Designing a minibinder against release factor glutamine methyltransferase

The binder covers a surface of release factor glutamine methyltransferase built from helices, loops and short stretches of strand, where leucines lie among charged side chains.

Target sequence: MRPEPAPLEPAGPEAAGPESTWPDAATSIRAALAAAARRLAPHSDTPRLDAELLMAHALGVDRGQLLLADLGAPAPDGFDALVARREADEPVAYIVGRRAFWTIELEVGPGVLVPRPDSETLIDAAVDHFGARSPRTILDLGTGPGTLLLAALDHWWQAHGLGIDASEDALAYARRNAARLGLAPRAEFRLGNWADGVSGPFDLILCNPPYVETGADLPADVRGWEPPSALFAGADGLDDYRRLAPQILGLLAPDGVACIELGAGQADRVAALFGATGASTDTRADLGGHRRCLLVRA

Starting binder, a helical design of 81 residues: MSAFEKLLKRPEENELETAQAIADFLRKYKEEKGEVTEEGYREILKEFKEYLRKVDIPREEKYDLFRIFREYIWDVIEAER

A model of the two together, with the target as the first chain:
């Protein structure tokens, strides 16, 4: 019989601090989470979730392990400092250095876009398209830290993939992520501009391009922290879609599909750009109900 | 106790309402389709996503709940093998 998980054991109360005013009883994880959520309410739409991710990090566990833990146990030293960083609008993913996406966890940090949960819509759309079949060749344009490609390779274990990004900093993360996930034998990463110099065919093409208009109002934890080149795409947000649209059909294998992420309110305009190339298009919605993925086929 | 079951017992009202909604979804699914099986795995996840689209909580929280639910359902399937 395996016992219940041990209570989490923060560093802590056995070491006397220099100030005699430290609490006689350590603040519990439960109390620390509640206090942190209140402090983070002005900084996050999900302040309790943010606090839990920071607490899990401070304890050296994942969020599922935290949910199973005795929340009456003392909170660890160092948690408050993490909350203070989040109050300065630092993204949780940068504080923790990691981000869950699909079935994997990615190392992230300054220089890469924090993986957005909405981007899972592209993987969902691809899974629905292939059904019982599997793609064998996958292209990921603008791969960042390897988000879409590595999630897809984790899902389709016989597939091989090529990730392309214009940022060496991003590709350094992507290569480390592939190695840490055991996916490096099936993942190639290449510096490049979109599909320039790329020869097909590919069964699946994934792309999350920048799509924010220049001058758009962004949350503070994005505006001051994430790389602008991963976000902005010209005055109307469509510059990268215009670059991509003529490249896609020629790279698709028979019965292949490209899954392209859409920004809010952009679906009709982006579909028109791809439709003008002769492509058939369709859309899929994210969990918020917004059209998030454009499916492109010959 | 799984992370999903622990989530259902969390004390915060918003999380409790979300946990109750998830429990109601699973109960209704079992009444209509029986216990979840490996063959039904993708279908129940698809139905749960459709359910989450209708729940009025932040998008990031929906994705977090989906990840917890997915892990739980897979654990149930593995336990029945």
């Amino acid at each position: 019989m395996r016992p219940e998980p041990a209570p989490l054991e923060p560093a802590g109360p056995e070491a006397a601090g220099p100030e005699s005013t430290w609490p006689d009883a350590a603040t519990s994880i439960r109390a620390a989470l509640a206090a942190a959520a209140r402090r983070l309410a002005p900084h996050s739409d999900t302040p309790r979730l943010d606090a839990e991710l920071l607490m899990a990090h401070a304890l050296g566990v994942d969020r599922g392990q935290l949910l199973l833990a005795d929340l009456g146990a003392p909170a660890p030293d160092g948690f408050d400092a993490l909350v203070a960083r989040r109050e300065a609008d630092e993204p949780v993913a940068y504080i923790v250095g990691r981000r869950a996406f699909w079935t994997i966890e990615l190392e992230v940090g300054p220089g890469v876009l924090v993986p957005r949960p909405d981007s899972e819509t592209l993987i969902d759309a691809a899974v629905d398209h292939f059904g019982a079949r599997s793609p064998r060749t996958i292209l990921d344009l603008g791969t960042g830290p390897g988000t879409l490609l590595l999630a897809a390779l984790d899902h389709w274990w016989q597939a091989h993939g090529l990730g392309i990004d214009a940022s060496e900093d991003a590709l350094a993360y992507a290569r480390r992520n592939a190695a840490r996930l055991g996916l490096a034998p099936r993942a190639e990463f290449r510096l490049g501009n979109w599909a320039d110099g790329v020869s097909g065919p590919f069964d699946l093409i994934l792309c999350n391009p920048p799509y924010v208009e220049t001058g758009a109002d962004l949350p503070a934890d994005v505006r001051g922290w994430e790389p602008p080149s991963a976000l902005f795409a010209g005055a109307d947000g469509l510059d990268d879609y215009r670059r991509l649209a003529p490249q896609i059909l020629g790279l698709l294998a028979p019965d292949g599909v490209a899954c392209i992420e859409l920004g809010a309110g952009q679906a009709d305009r982006v579909a028109a750009l791809f439709g003008a190339t002769g492509a058939s298009t369709d859309t899929r919605a994210d969990l918020g109900g917004h059209r998030r993925c454009l499916l492109v086929r010959a | 106790m799984s992370a999903f079951e622990k989530l259902l017992k969390r004390p915060e009202e918003n999380e409790l309402e979300t946990a109750q909604a998830i429990a109601d979804f699973l109960r209704k699914y079992k009444e209509e389709k029986g216990e979840v099986t490996e063959e039904g795995y993708r279908e129940i996840l698809k139905e749960f996503k459709e359910y989450l689209r209708k729940v009025d909580i932040p998008r990031e929280e929906k994705y977090d709940l989906f990840r917890i639910f997915r892990e739980y359902i897979w654990d149930v399937i593995e336990a029945e093998r």

All structures and binding effects described here are inferred by computation, not observed in experiments. Each step makes one mutation in the binder and compares it with the reference, the best design so far, which is initially the starting binder.

1. Leu52, in binder helix 3, rests against target Leu287. What does Leu52→Val do? Result: The mutation is predicted to be harmful and is dropped. Valine only grazes target Leu287, probably because it is too short to maintain the hydrophobic packing.

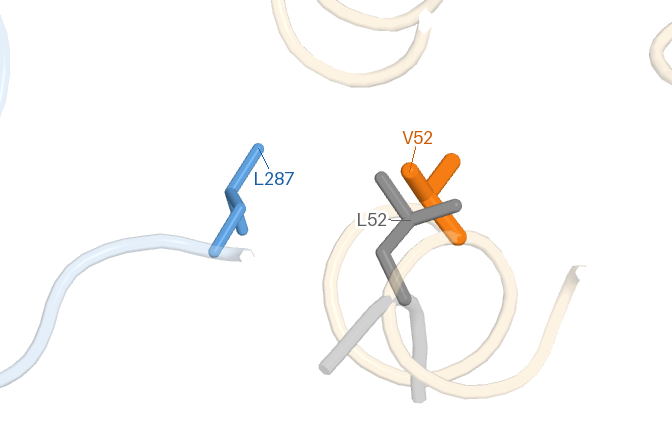
Leu52→Val beside target Leu287, with the old side chain in gray, the new one in orange and the target in blue. Here and below, any dashes link polar atoms that lie close in one sampled model; the text follows the consensus of the predictions, so the two can differ.

2. Arg42, also in binder helix 3, hydrogen-bonds to the backbone of target Val127. What follows from reversing its charge with Arg42→Glu? Result: The modelled interaction is about the same, and the reference stands. Glutamate makes no lasting target contact, which suggests that the original hydrogen bond contributes little.

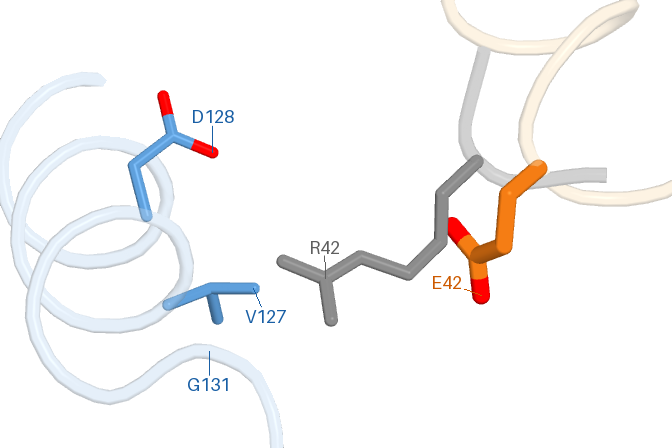
Arg42→Glu with target Val127, Asp128 and Gly131.

3. Arg59, in binder helix 4, forms a salt bridge with target Asp118 and touches target Gly288. How does Arg59→Thr fare? Result: The modelled interaction gets stronger, and this design becomes the reference. Threonine keeps only the contact with target Gly288, but binder Thr18, Glu60 and Ile68 now meet target Leu67, Leu49 and Arg63, respectively. The smaller side chain may let the binder settle more closely, outweighing the lost salt bridge.

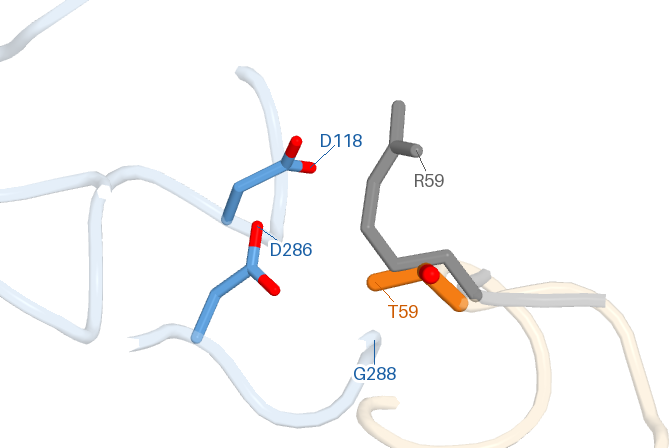
Arg59→Thr with target Asp118, Asp286 and Gly288.

4. Ile68, in binder helix 4, lies against target Arg63 and Leu67. What happens with Ile68→Glu? Result: It is predicted to be very harmful, so isoleucine stays. The binder shifts position, and glutamate loses target Leu67 while scarcely reaching target Arg63. A charge seems a poor substitute for hydrophobic packing here, even with an arginine nearby.

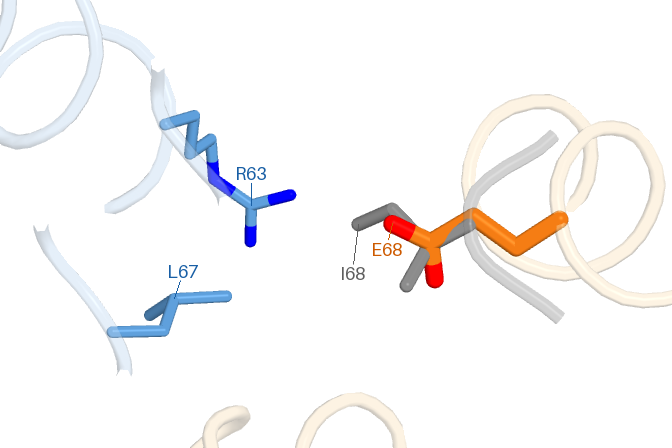
Ile68→Glu with target Arg63 and Leu67.

5. Pro11, in binder helix 1, has no consistent contact with the target. What is the effect of Pro11→Leu? Result: The modelled interaction gets much stronger, and the mutation joins the reference. Leucine and its binder neighbor Arg10 settle against target Leu68, while binder Asn14 touches target Leu67 and hydrogen-bonds to the backbone of target Leu66. The new hydrophobic contact is a likely cause, and removing proline may also steady the helix.

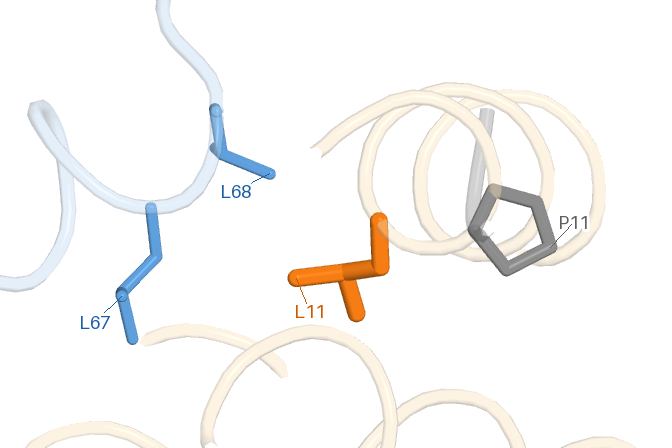
Pro11→Leu with target Leu67 and Leu68, the old binder overlaid on the new pose.

6. Glu61, in binder helix 4, touches target Leu49 and forms a salt bridge with target Arg63. How does Glu61→Val compare? Result: The modelled interaction gets weaker, and glutamate is retained. Valine contacts target Thr46 and Leu49 but cannot pair with the arginine, and binder Leu7 and Asn14 also lose contacts. The added nonpolar packing apparently fails to repay these losses.

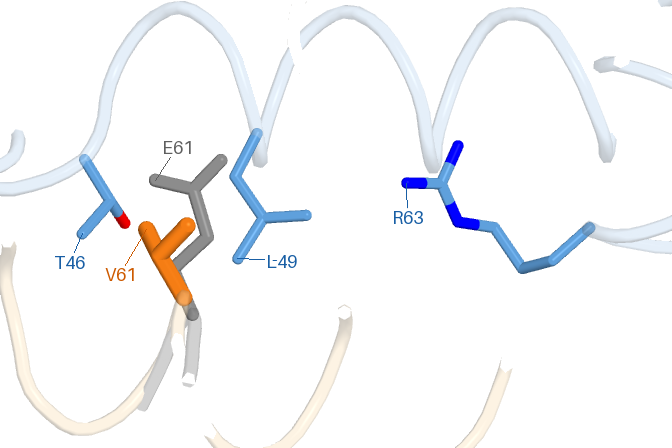
Glu61→Val with target Thr46, Leu49 and Arg63.

7. Leu16, in a binder loop, nestles among target Leu33, Glu52, Leu67 and Leu71. What comes of Leu16→Ile? Result: The swap is predicted to be harmless but brings no gain, so the reference stands. Isoleucine loses target Leu33 and keeps the others, so its similar size and hydrophobicity probably suffice.

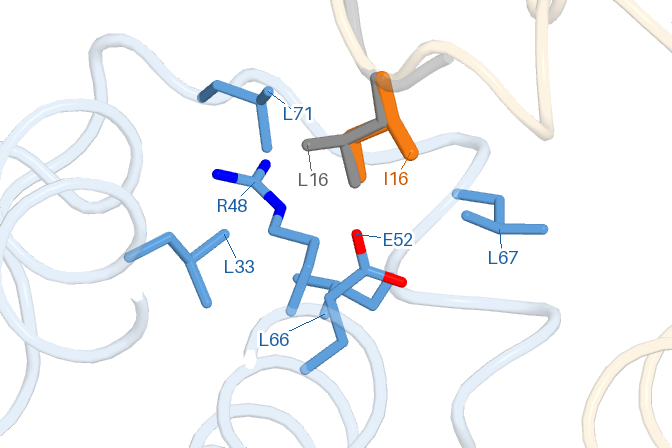
Leu16→Ile with target residues including Leu33, Glu52, Leu67 and Leu71.

8. Tyr72, in binder helix 4, covers target Gly64 and Leu68 and hydrogen-bonds to that glycine's backbone. What does Tyr72→Trp do? Result: The modelled interaction is essentially unchanged, and tyrosine stays. Tryptophan keeps the packing and reaches target Leu67, but the hydrogen bond goes, as do some contacts of binder Asn14. The broader ring may offset these losses.

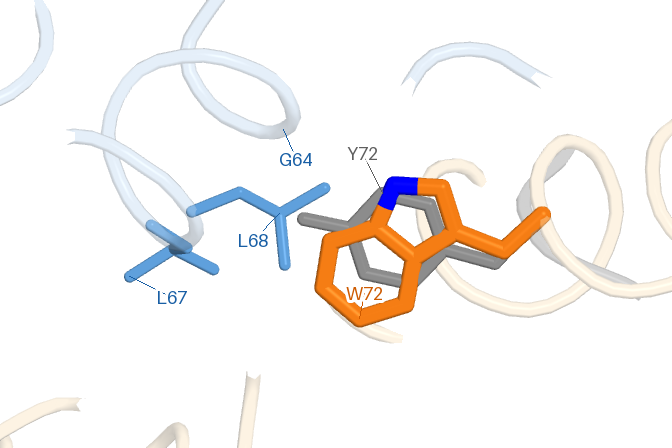
Tyr72→Trp with target Gly64, Leu67 and Leu68.

9. Lys49, in binder helix 3, forms a salt bridge with target Asp124 and leans on target Leu287. How does Lys49→Arg fare? Result: It is predicted to be harmless, with no advantage, and is not carried forward. Arginine makes the same contacts, suggesting that either long, positive side chain serves.

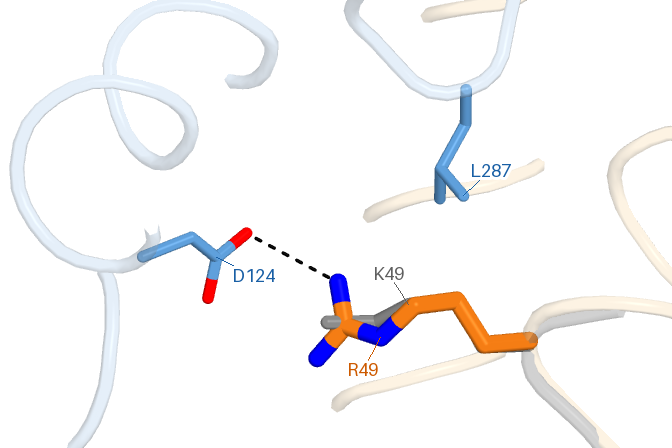
Lys49→Arg with target Asp124 and Leu287.

10. Leu11, in binder helix 1, sits against target Leu68. What happens with Leu11→Glu? Result: The modelled interaction gets much weaker, so leucine remains. Glutamate finds no stable partner, and binder Leu7 and Asn14 lose contacts along target Leu66 to Leu68. Together with step 5, this suggests that the position needs hydrophobic contact, and that merely avoiding proline is not enough.

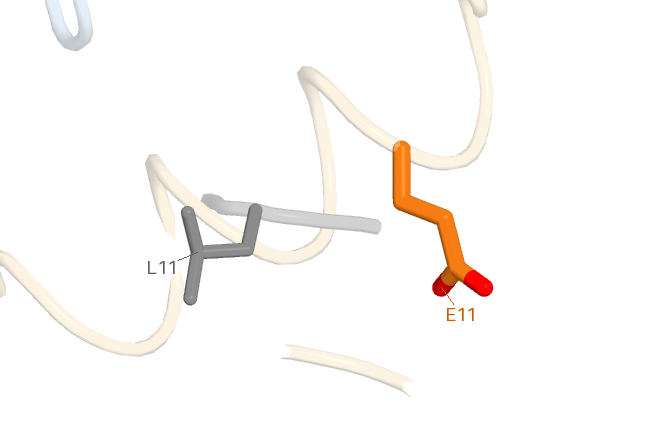
Leu11→Glu, with the old binder overlaid on the new pose.

11. Binder Tyr72 still lies over target Gly64 and Leu68. What is the effect of Tyr72→Gly? Result: This mutation is predicted to be harmful and is set aside. Glycine makes no persistent target contact, and binder Leu7 leaves target Leu68. Since tryptophan is tolerated without the hydrogen bond, the missing ring is the likelier cause.

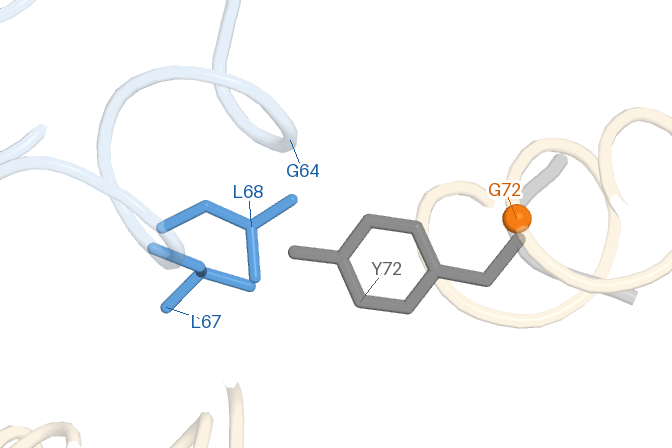
Tyr72→Gly with target Gly64, Leu67 and Leu68.

12. Glu60, in binder helix 4, touches target Leu49 and Pro117 and forms a salt bridge with target Arg99. What follows from Glu60→Asp? Result: The modelled interaction holds about level, and the reference is unchanged. Aspartate keeps target Pro117, loses the other contacts and sits near the like charge of target Asp118. The contacts do not explain why this is tolerated.

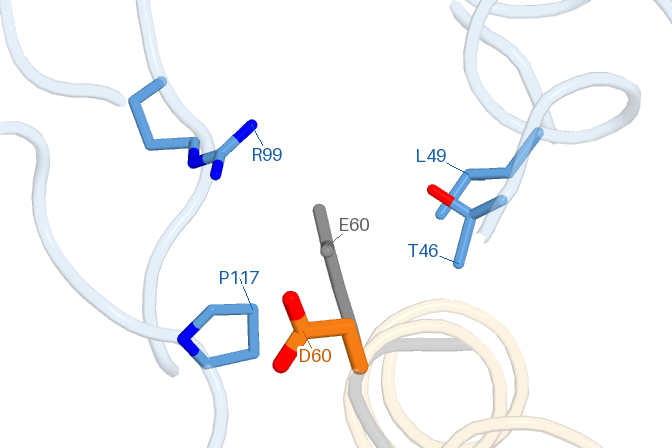
Glu60→Asp with target Thr46, Leu49, Arg99 and Pro117.

13. Arg67, in binder helix 4, rests on target Ala100. How does Arg67→Val compare? Result: The modelled interaction gets weaker, so arginine stays. Valine loses that contact and only brushes target Trp102 and Glu120. It probably lacks the reach, and its branching near the backbone may suit the helix less well.

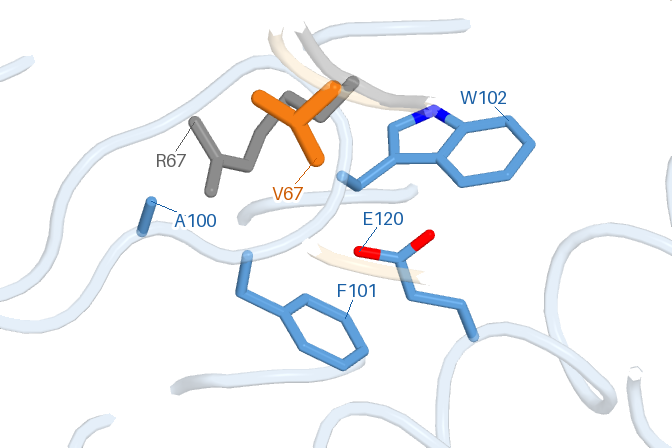
Arg67→Val with target Ala100, Phe101, Trp102 and Glu120.

14. Thr18, in binder helix 2, hydrogen-bonds to target Arg63 and touches target Leu67. What does Thr18→Gly do? Result: The mutation is predicted to be helpful and enters the reference. Glycine itself hardly meets either residue, but binder Leu16 now reaches target Leu66, and binder Glu61 lies against target Arg63, though also near the like charge of target Glu52. Removing the side chain may give these neighbors room to fit more closely.

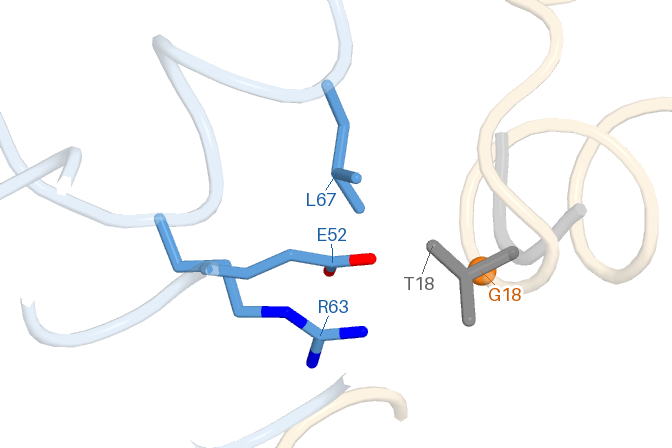
Thr18→Gly with target Glu52, Arg63 and Leu67.

15. Arg53, in binder helix 3, hydrogen-bonds to the backbone of target Asp286 and lies along target Leu287. What comes of Arg53→Tyr? Result: The modelled interaction stays about the same, and arginine is kept. Tyrosine gives up the hydrogen bond but still covers target Leu287, which may be the more useful contact.

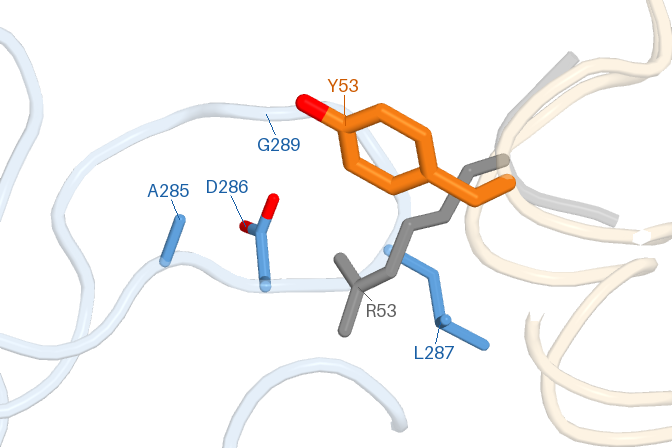
Arg53→Tyr with target Ala285, Asp286, Leu287 and Gly289.

The best design overall carries Pro11→Leu, Thr18→Gly and Arg59→Thr. Its interface is predicted with confidence, and its modelled interaction is much stronger than that of the starting binder.

Final sequence: MSAFEKLLKRLEENELEGAQAIADFLRKYKEEKGEVTEEGYREILKEFKEYLRKVDIPTEEKYDLFRIFREYIWDVIEAER

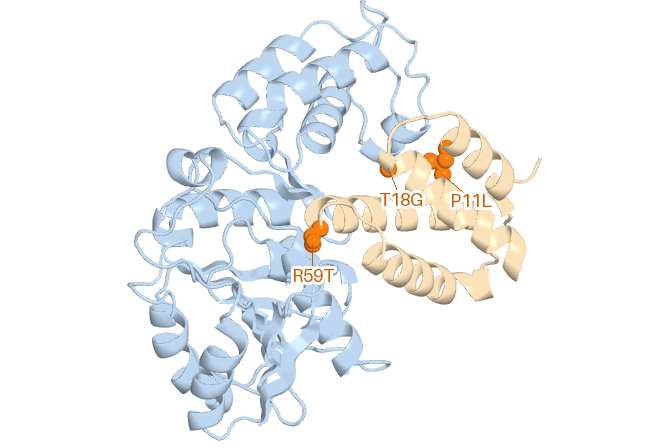
The final complex, with the target in pale blue, the binder in pale orange and the side chains that differ from the start as orange spheres.

The predictions chiefly favor hydrophobic cover for target Leu67 and Leu68. On the binder, that means leucine at position 11, isoleucine at 68, leucine or isoleucine at 16, and a large aromatic ring at 72. Around target Leu287, they favor binder Leu52, accompanied by arginine or tyrosine at 53 and by lysine or arginine at 49, which pairs with target Asp124. They also favor keeping binder Glu61 opposite target Arg63, and binder Arg67 against target Ala100. Small residues do better at binder positions 18 and 59, where glycine and threonine are preferred even at the cost of polar contacts.

The predictions argue most strongly against glutamate at binder position 11 or 68 and proline at 11. They also disfavor glycine at 72 and valine at 52, 61 or 67.